Mutating a minibinder against an AP2/ERF domain-containing protein

A surface that mixes leucines with glutamates poses a chemical problem: a binder must cover the greasy side chains without stranding the charged ones away from water. The site considered here, on an AP2/ERF domain-containing protein, was such a surface, formed from helices and adjoining loops. All structures and changes in binding were computed, and none was measured experimentally.

Target sequence: MYCSKGDGMSNKERYTYESYRNMLQRCYNENCEHYDRYGGRGITVCDDWKKSFNTFLKDMGKRPKNHSLDRVNVDLGYSKENCRWTTQSEQIRNRGKTKSKYSNFRGVSYDKAKNKWLAFICFDKKTKYLGRYTTELEAAEAYNLEALELGMSNYFLNTRF

Starting minibinder: SRAEVYRRMLRLYLKGGKSLEYYAEGLADMFSEREMVSLLRKAKSPREREFVEAAITIKRRRQ

Predicted starting complex, target first:
Amino acid sequence: MYCSKGDGMSNKERYTYESYRNMLQRCYNENCEHYDRYGGRGITVCDDWKKSFNTFLKDMGKRPKNHSLDRVNVDLGYSKENCRWTTQSEQIRNRGKTKSKYSNFRGVSYDKAKNKWLAFICFDKKTKYLGRYTTELEAAEAYNLEALELGMSNYFLNTRF
Amino acid sequence: SRAEVYRRMLRLYLKGGKSLEYYAEGLADMFSEREMVSLLRKAKSPREREFVEAAITIKRRRQ
């Protein structure tokens, strides 16, 4: 539902609300055209944003012209740490890279814009973000430690440290 | 640091609900035999020694 506090809402705030609503549809509406690529894959929206468009607007700022909401790591959900406004040209350039170009470790990704390694783990069909790390190896270690804490089979652990 | 990773794995073993073998397999996956021999030399308690010895045994059997 759109927040009606937009009596003074600019066109940029309107575009920002459209991005917010579409994000929620992709994650939570099973009838949405793209649900299978988002909510159907376990992609979620952080609780603070689910509860409030104003929090989303505060965290992200207004959408610039010809920009779209982009997740830095496409295997993680929507959150302040994982989202940015980006152009389609930049998004297409980054999307052409495979996971193997960033890391062969399970649960490890790379945020090129911030020069940081991300760790995430999928357990019980849900993806959990584990943090940002200076090195690829630190992210891989974080994944393994969480997997062990969750009691996952050692088949899922990273090796070759 | 590798030392901090080891300390966290030891804590998981000491308070975890899984078997010694489960956590020792994890240690063997993440640490080389050389590293584990060094850890064994520094071990401070019987439980820590048992943990590292089990991991070394597992590593050697995988070779």
């Amino acid at each position: 539902m759109y927040c009606s506090k937009g009596d003074g809402m600019s066109n940029k705030e309107r575009y920002t609300y459209e991005s917010y609503r579409n994000m929620l549809q992709r994650c939570y509406n099973e009838n949405c055209e793209h649900y299978d690529r988002y909510g159907g894959r376990g992609i979620t929206v952080c609780d603070d944003w689910k509860k409030s468009f104003n929090t989303f607007l505060k965290d992200m700022g207004k959408r610039p012209k010809n920009h779209s909401l982009d997740r830095v790591n496409v295997d993680l959900g929507y959150s302040k740490e994982n989202c940015r406004w980006t152009t389609q040209s930049e998004q297409i350039r980054n999307r052409g890279k495979t996971k193997s170009k960033y890391s062969n470790f399970r649960g490890v990704s790379y945020d090129k814009a911030k020069n940081k390694w991300l760790a995430f783990i999928c357990f019980d069909k849900k993806t959990k973000y584990l943090g940002r790390y200076t090195t690829e190896l630190e992210a891989a270690e974080a994944y393994n430690l969480e997997a062990l804490e969750l009691g996952m089979s050692n088949y899922f652990l990273n090796t070759r440290f | 640091s590798r030392a901090e990773v080891y300390r966290r794995m030891l804590r998981l073993y000491l308070k975890g609900g899984k078997s010694l073998e489960y956590y020792a397999e994890g240690l063997a996956d993440m640490f080389s035999e050389r590293e584990m021999v060094s850890l064994l030399r520094k071990a401070k308690s019987p439980r820590e020694r048992e943990f590292v010895e089990a991991a070394i045994t597992i590593k050697r059997r995988r070779q």

At the start, the binder's first helix lay against the target's Glu141, Leu145 and Glu149, while its second reached Leu148 and the loop residues beyond. Each trial mutated the best design so far, called the parent. All mutations were in the binder.

The first trial combined Y6F with Y22P and scored far below the parent. Tyr6, in the first helix, had made no lasting contact, whereas Tyr22, in the second, had rested against the target's Leu148, Gly151 and Met152 and hydrogen-bonded to the Met152 backbone. The variant could not be placed reliably. Proline offers neither ring face nor hydroxyl, making it the likelier cause, though it was not tested alone.

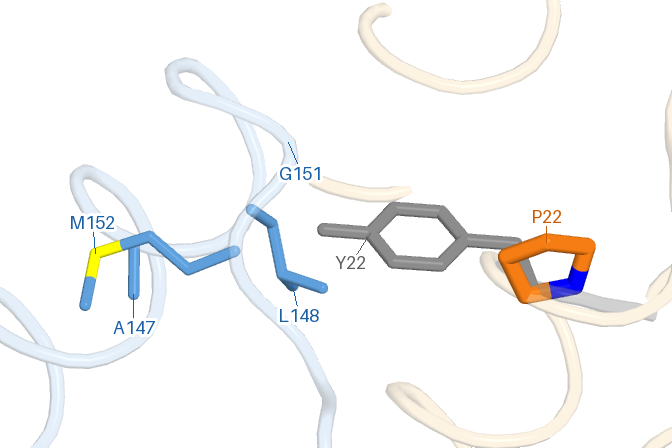
Y22P near target Leu148, Gly151 and Met152, with the variant overlaid on the earlier pose; old side chains are gray, new ones orange and target residues blue. Only one of the repeated predictions is pictured each time, with dashes for its possible hydrogen bonds; the description keeps to bonds found in a majority of the models.

L12M and K15R, both in the first helix, were together expected to enhance affinity. Leu12 had touched only the target's Glu149, but the longer, flexible methionine also reached Leu145 and Leu148. Arg15 formed a salt bridge with Glu149, where lysine had found no steady partner. Either change could have helped, and this variant became the parent.

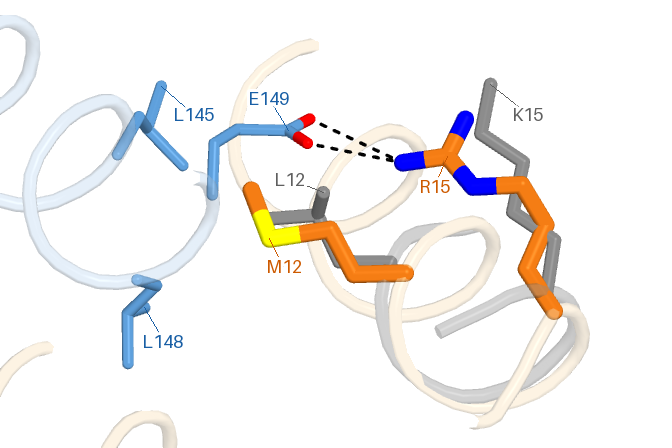
L12M and K15R beside target Leu145, Leu148 and Glu149.

R15K with Y22R gave a far poorer predicted binder. The mutations removed the arginine paired with the target's Glu149 and the aromatic ring over Leu148, and no dependable binding mode emerged. Since the starting design had docked with Lys15, suspicion fell more on the charge introduced at position 22.

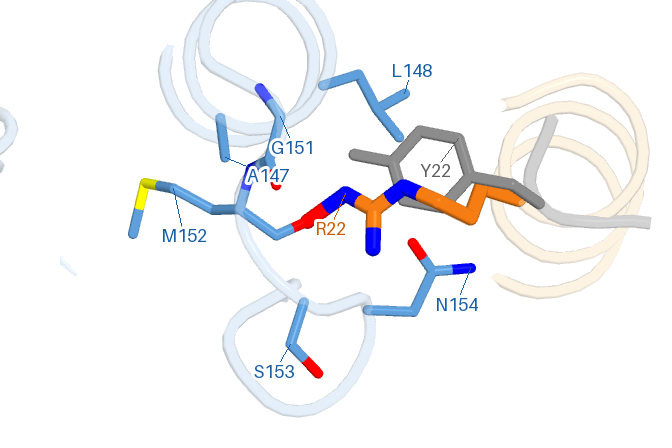
Y22R near target Leu148, Gly151, Met152 and Asn154.

R8H alone was predicted to destabilize the complex severely. In the parent, Arg8 of the first helix lay across the target's Leu145 and formed salt bridges with Glu146 and Glu149. The variant's placement was uncertain. Histidine is shorter and mostly neutral, so it probably could not both cover the leucine and reach the acids.

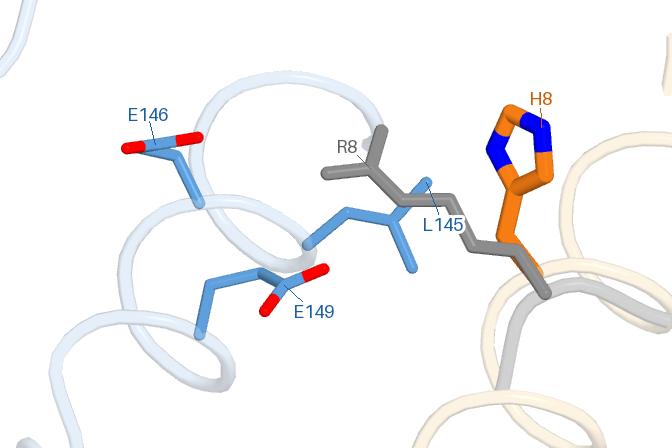
R8H beside target Leu145, Glu146 and Glu149.

The next trial, M12K with M30I, also scored far below the parent. Met12 had covered the target's leucines, and Met30, in the second helix, had fitted against Glu141, Asn144 and Phe161. No reliable complex was obtained. A charge over the leucines or a branched side chain at position 30 could each have been responsible.

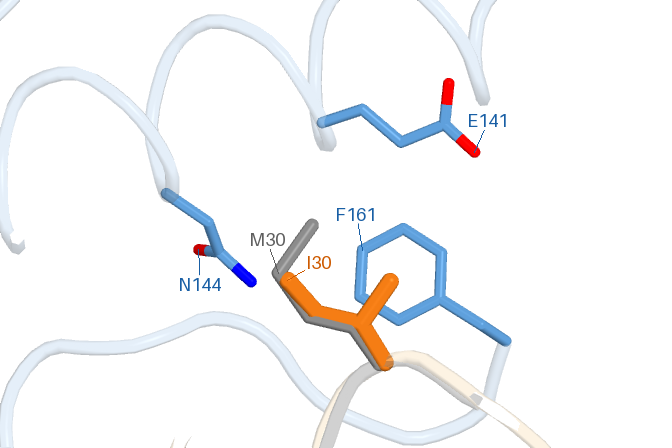
M30I near target Glu141, Asn144 and Phe161, with the variant overlaid on the earlier pose.

Together, R2E and R15E were expected to reduce affinity sharply. These arginines, at opposite ends of the first helix, had paired with the target's Glu141 and Glu149, respectively. Reversing both charges presumably turned attraction into repulsion, and the variant found no convincing position.

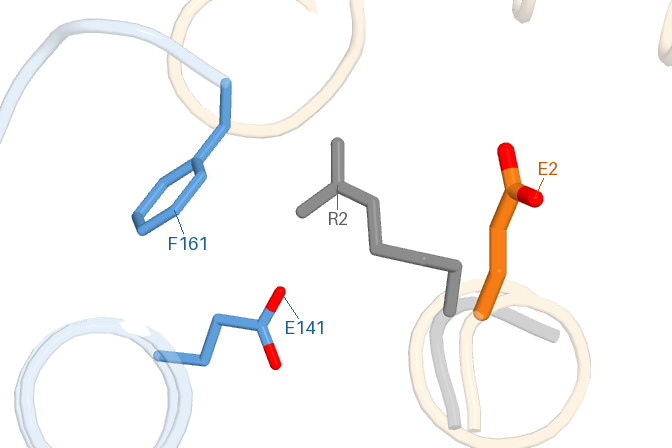
R2E beside target Glu141 and Phe161.

The variant with R2V and D29E was expected to be a weaker binder. Valine gave up the salt bridge to the target's Glu141, and the binder's Val5 lost touch with that residue too. In the second helix, Glu29 met Leu157, where aspartate had met Thr159. The missing ion pair was a plausible cause, but the effects were not separated.

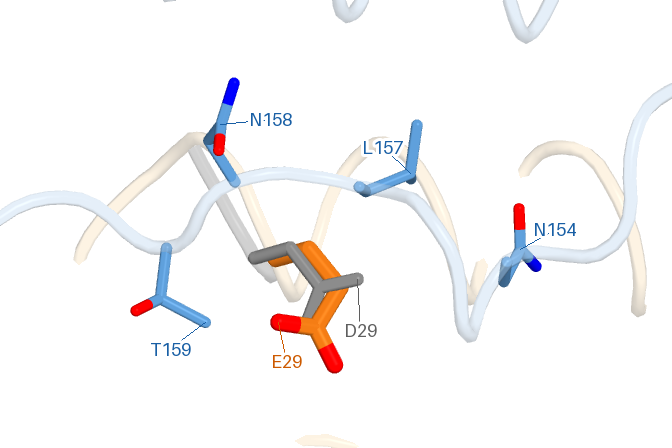
D29E near target Leu157 and Thr159.

D29T by itself scored above the parent and was carried forward. Threonine likewise traded the target's Thr159 for Leu157, but unlike glutamate it offered a methyl group and no charge. That may have suited this partly nonpolar loop better than an acid did.

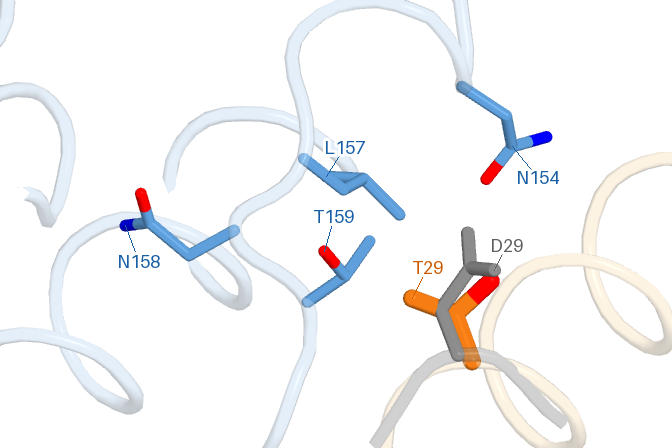
D29T near target Leu157 and Thr159.

R2F with M30Q was predicted to destabilize the complex greatly. Phe2 made no lasting contact in place of the salt bridge to the target's Glu141. Gln30 hydrogen-bonded to Glu141 and Asn144, which methionine had simply leaned against, and through its backbone to Arg160. Elsewhere, the binder's Glu35 paired with Arg160, but Arg8 lost Glu146. The new polar bonds apparently did not repay the losses, perhaps because such groups must first shed water.

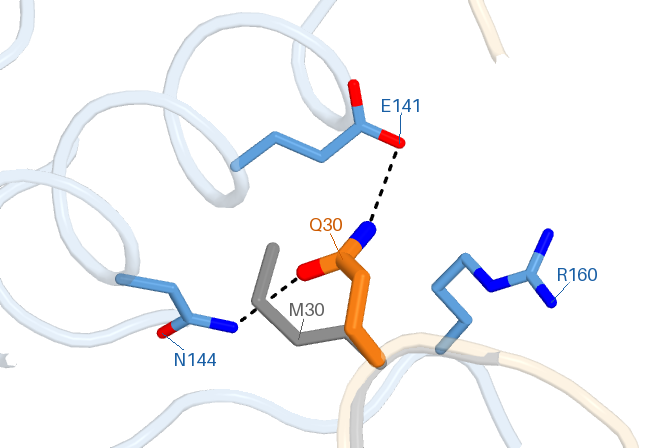
M30Q among target Glu141, Asn144 and Arg160, with the old binder overlaid on the new pose.

Combining R8L and M12Y produced a much poorer predicted binder. Leu8 still touched the target's Leu145, and Tyr12 met the same residues as methionine had. However, the salt bridges from position 8 disappeared, as did that from the binder's Arg15 to Glu149. Covering the leucines seemed insufficient when the neighboring acids went unpaired.

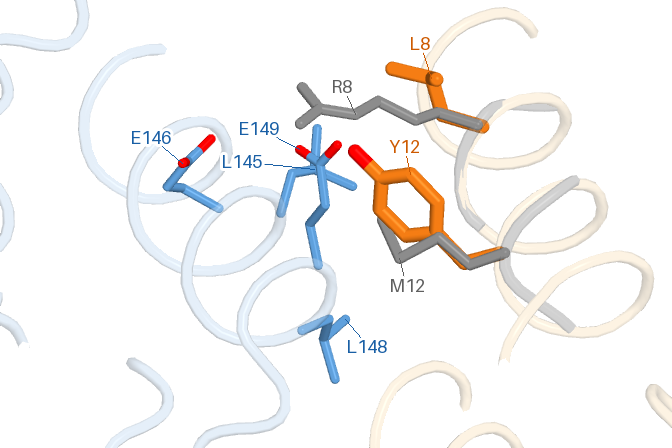
R8L and M12Y against target Leu145, Glu146, Leu148 and Glu149.

Y22M and G26Y, a turn apart in the second helix, scored far below the parent. Gly26 had only grazed the target, whereas Tyr26 contacted its Ala147, Leu148 and Leu157 and hydrogen-bonded to the backbone of Ala147 and Met152. Met22, however, kept only Gly151, and the binder's Arg8 lost its salt bridges. The relocated ring evidently did not make up for these losses.

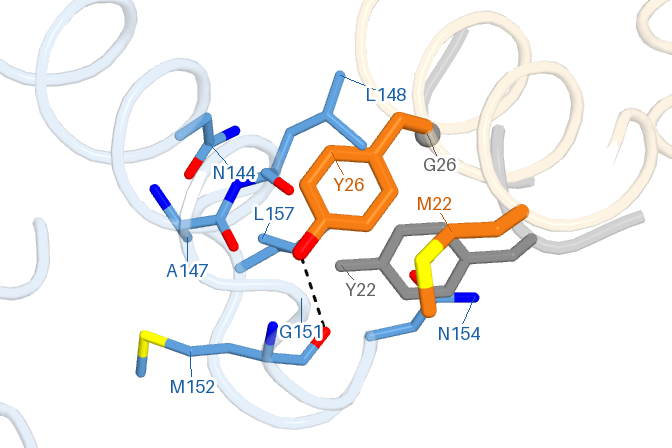
Y22M and G26Y near target Ala147, Leu148, Gly151, Met152 and Leu157.

The pair E25Q and G26A was expected to be a stronger binder and became the parent. Gln25 only brushed the target's Arg41 and Asn154, much as glutamate had brushed Asn154. Ala26 settled against Leu148 and made a backbone hydrogen bond to Asn154. Alanine may have filled a small gap and steadied the helix, though the removed charge could also have contributed. The gain came despite lost contacts, including the binder's Arg8 with Glu146 and Thr29 with Leu157.

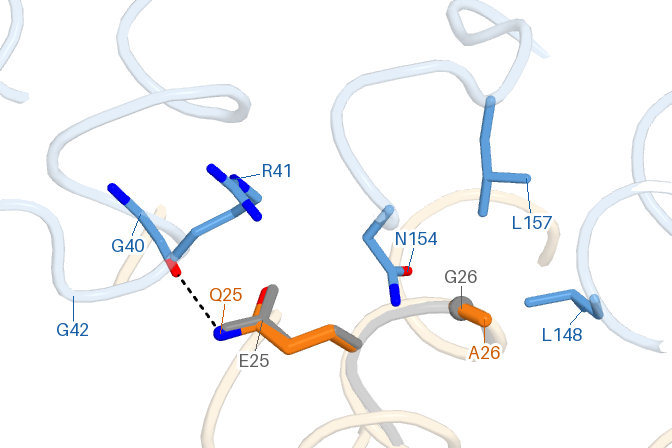
E25Q and G26A near target Arg41, Leu148 and Asn154, with the old binder overlaid on the new pose.

Y22P with T29D was expected to reduce affinity greatly. Of the tyrosine's contacts, Pro22 retained only a backbone hydrogen bond to the target's Asn154. Asp29 touched Thr159, as threonine did in this parent. The binder shifted, and its Val5, Lys18 and Ala26 all lost contacts, consistent with the ring having helped to hold it in place.

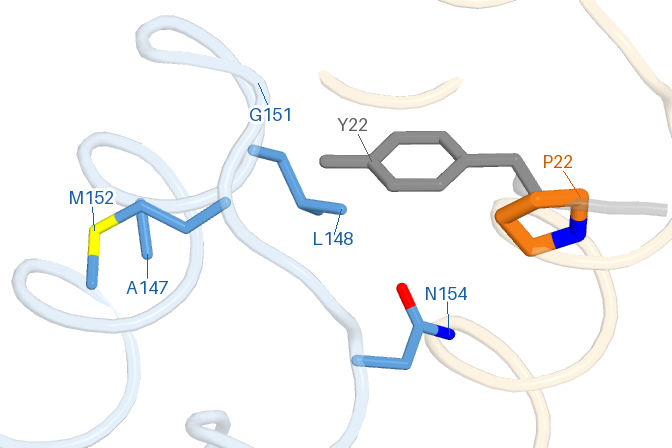
Y22P beside target Leu148, Gly151, Met152 and Asn154.

M12R together with R62E gave a far poorer predicted binder. Arg12 formed a salt bridge with the target's Glu149 but abandoned Leu145 and Leu148, while the binder's Arg8 lost its own bridge to Glu149. In the fourth helix, Glu62 no longer touched the target's Gly40. Position 12 appeared to have traded nonpolar contact for an ion pair already available.

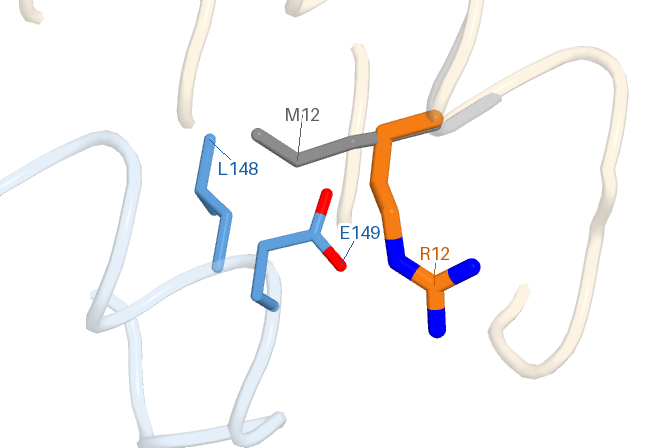
M12R beside target Leu148 and Glu149, with the old binder overlaid on the new pose.

R8M with R62W scored below the parent. Methionine preserved contact with the target's Leu145 but could not form the salt bridge to Glu149. Trp62 extended from Gly40 to Arg41 and made a backbone hydrogen bond to Tyr35, while the binder's Ala26 lost its bond to Asn154. The added peripheral contact seemingly did not offset the losses.

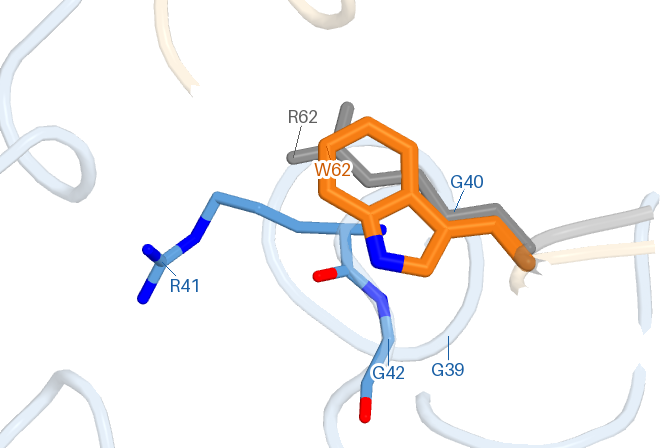
R62W near target Gly40 and Arg41, with the old binder overlaid on the new pose.

A26Q and R62S were predicted to destabilize the complex substantially. Gln26 kept the target's Leu148 and reached Leu157 but lost the backbone bond to Asn154, and Ser62 let go of Gly40. The binder's Tyr22 also lost its packing against Met152. A larger, polar residue may have crowded the tyrosine, although the serine's share remained unknown.

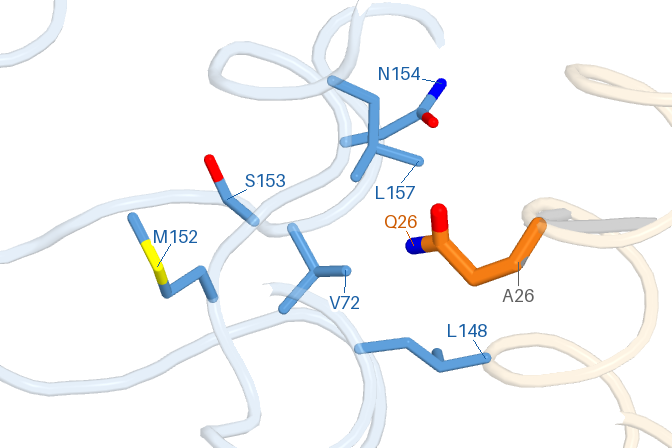
A26Q among target Leu148, Met152, Asn154 and Leu157, with the old binder overlaid on the new pose.

The best design carried L12M, K15R, E25Q, G26A and D29T. It scored far above the start, and its interface was predicted with confidence.

Final minibinder: SRAEVYRRMLRMYLRGGKSLEYYAQALATMFSEREMVSLLRKAKSPREREFVEAAITIKRRRQ

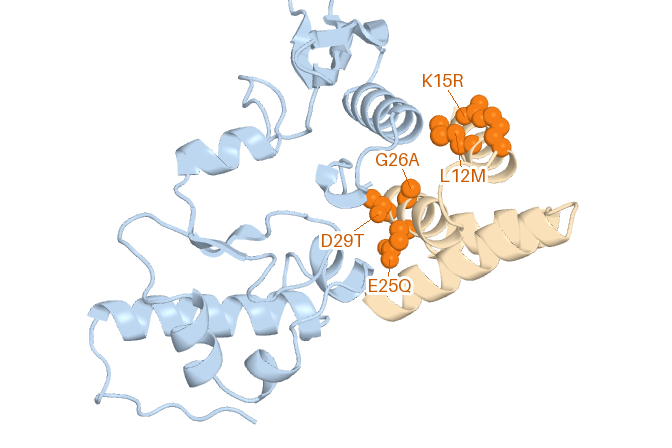
The final complex, with the target pale blue, the binder pale orange and side chains that differ from the start as orange spheres.

The predictions favored a first helix with a nonpolar center and positive flanks. The binder's Val5, Met9 and Met12 covered the target's Leu145, with the methionines also reaching Leu148, while Arg2 paired with Glu141 and Arg8 and Arg15 with Glu149. In the second helix, they favored tyrosine at 22 against the Gly151 and Met152 loop, a small alanine at 26 against Leu148, neutral threonine at 29 near Thr159, and methionine at 30 against Glu141, Asn144 and Phe161. They disfavored variants that removed or reversed those arginines, replaced Tyr22, charged position 12 or enlarged position 26 beyond alanine. Only the preferences for Arg8 over histidine and Thr29 over aspartate were isolated by single mutations; the rest were inferred from paired changes and modelled contacts.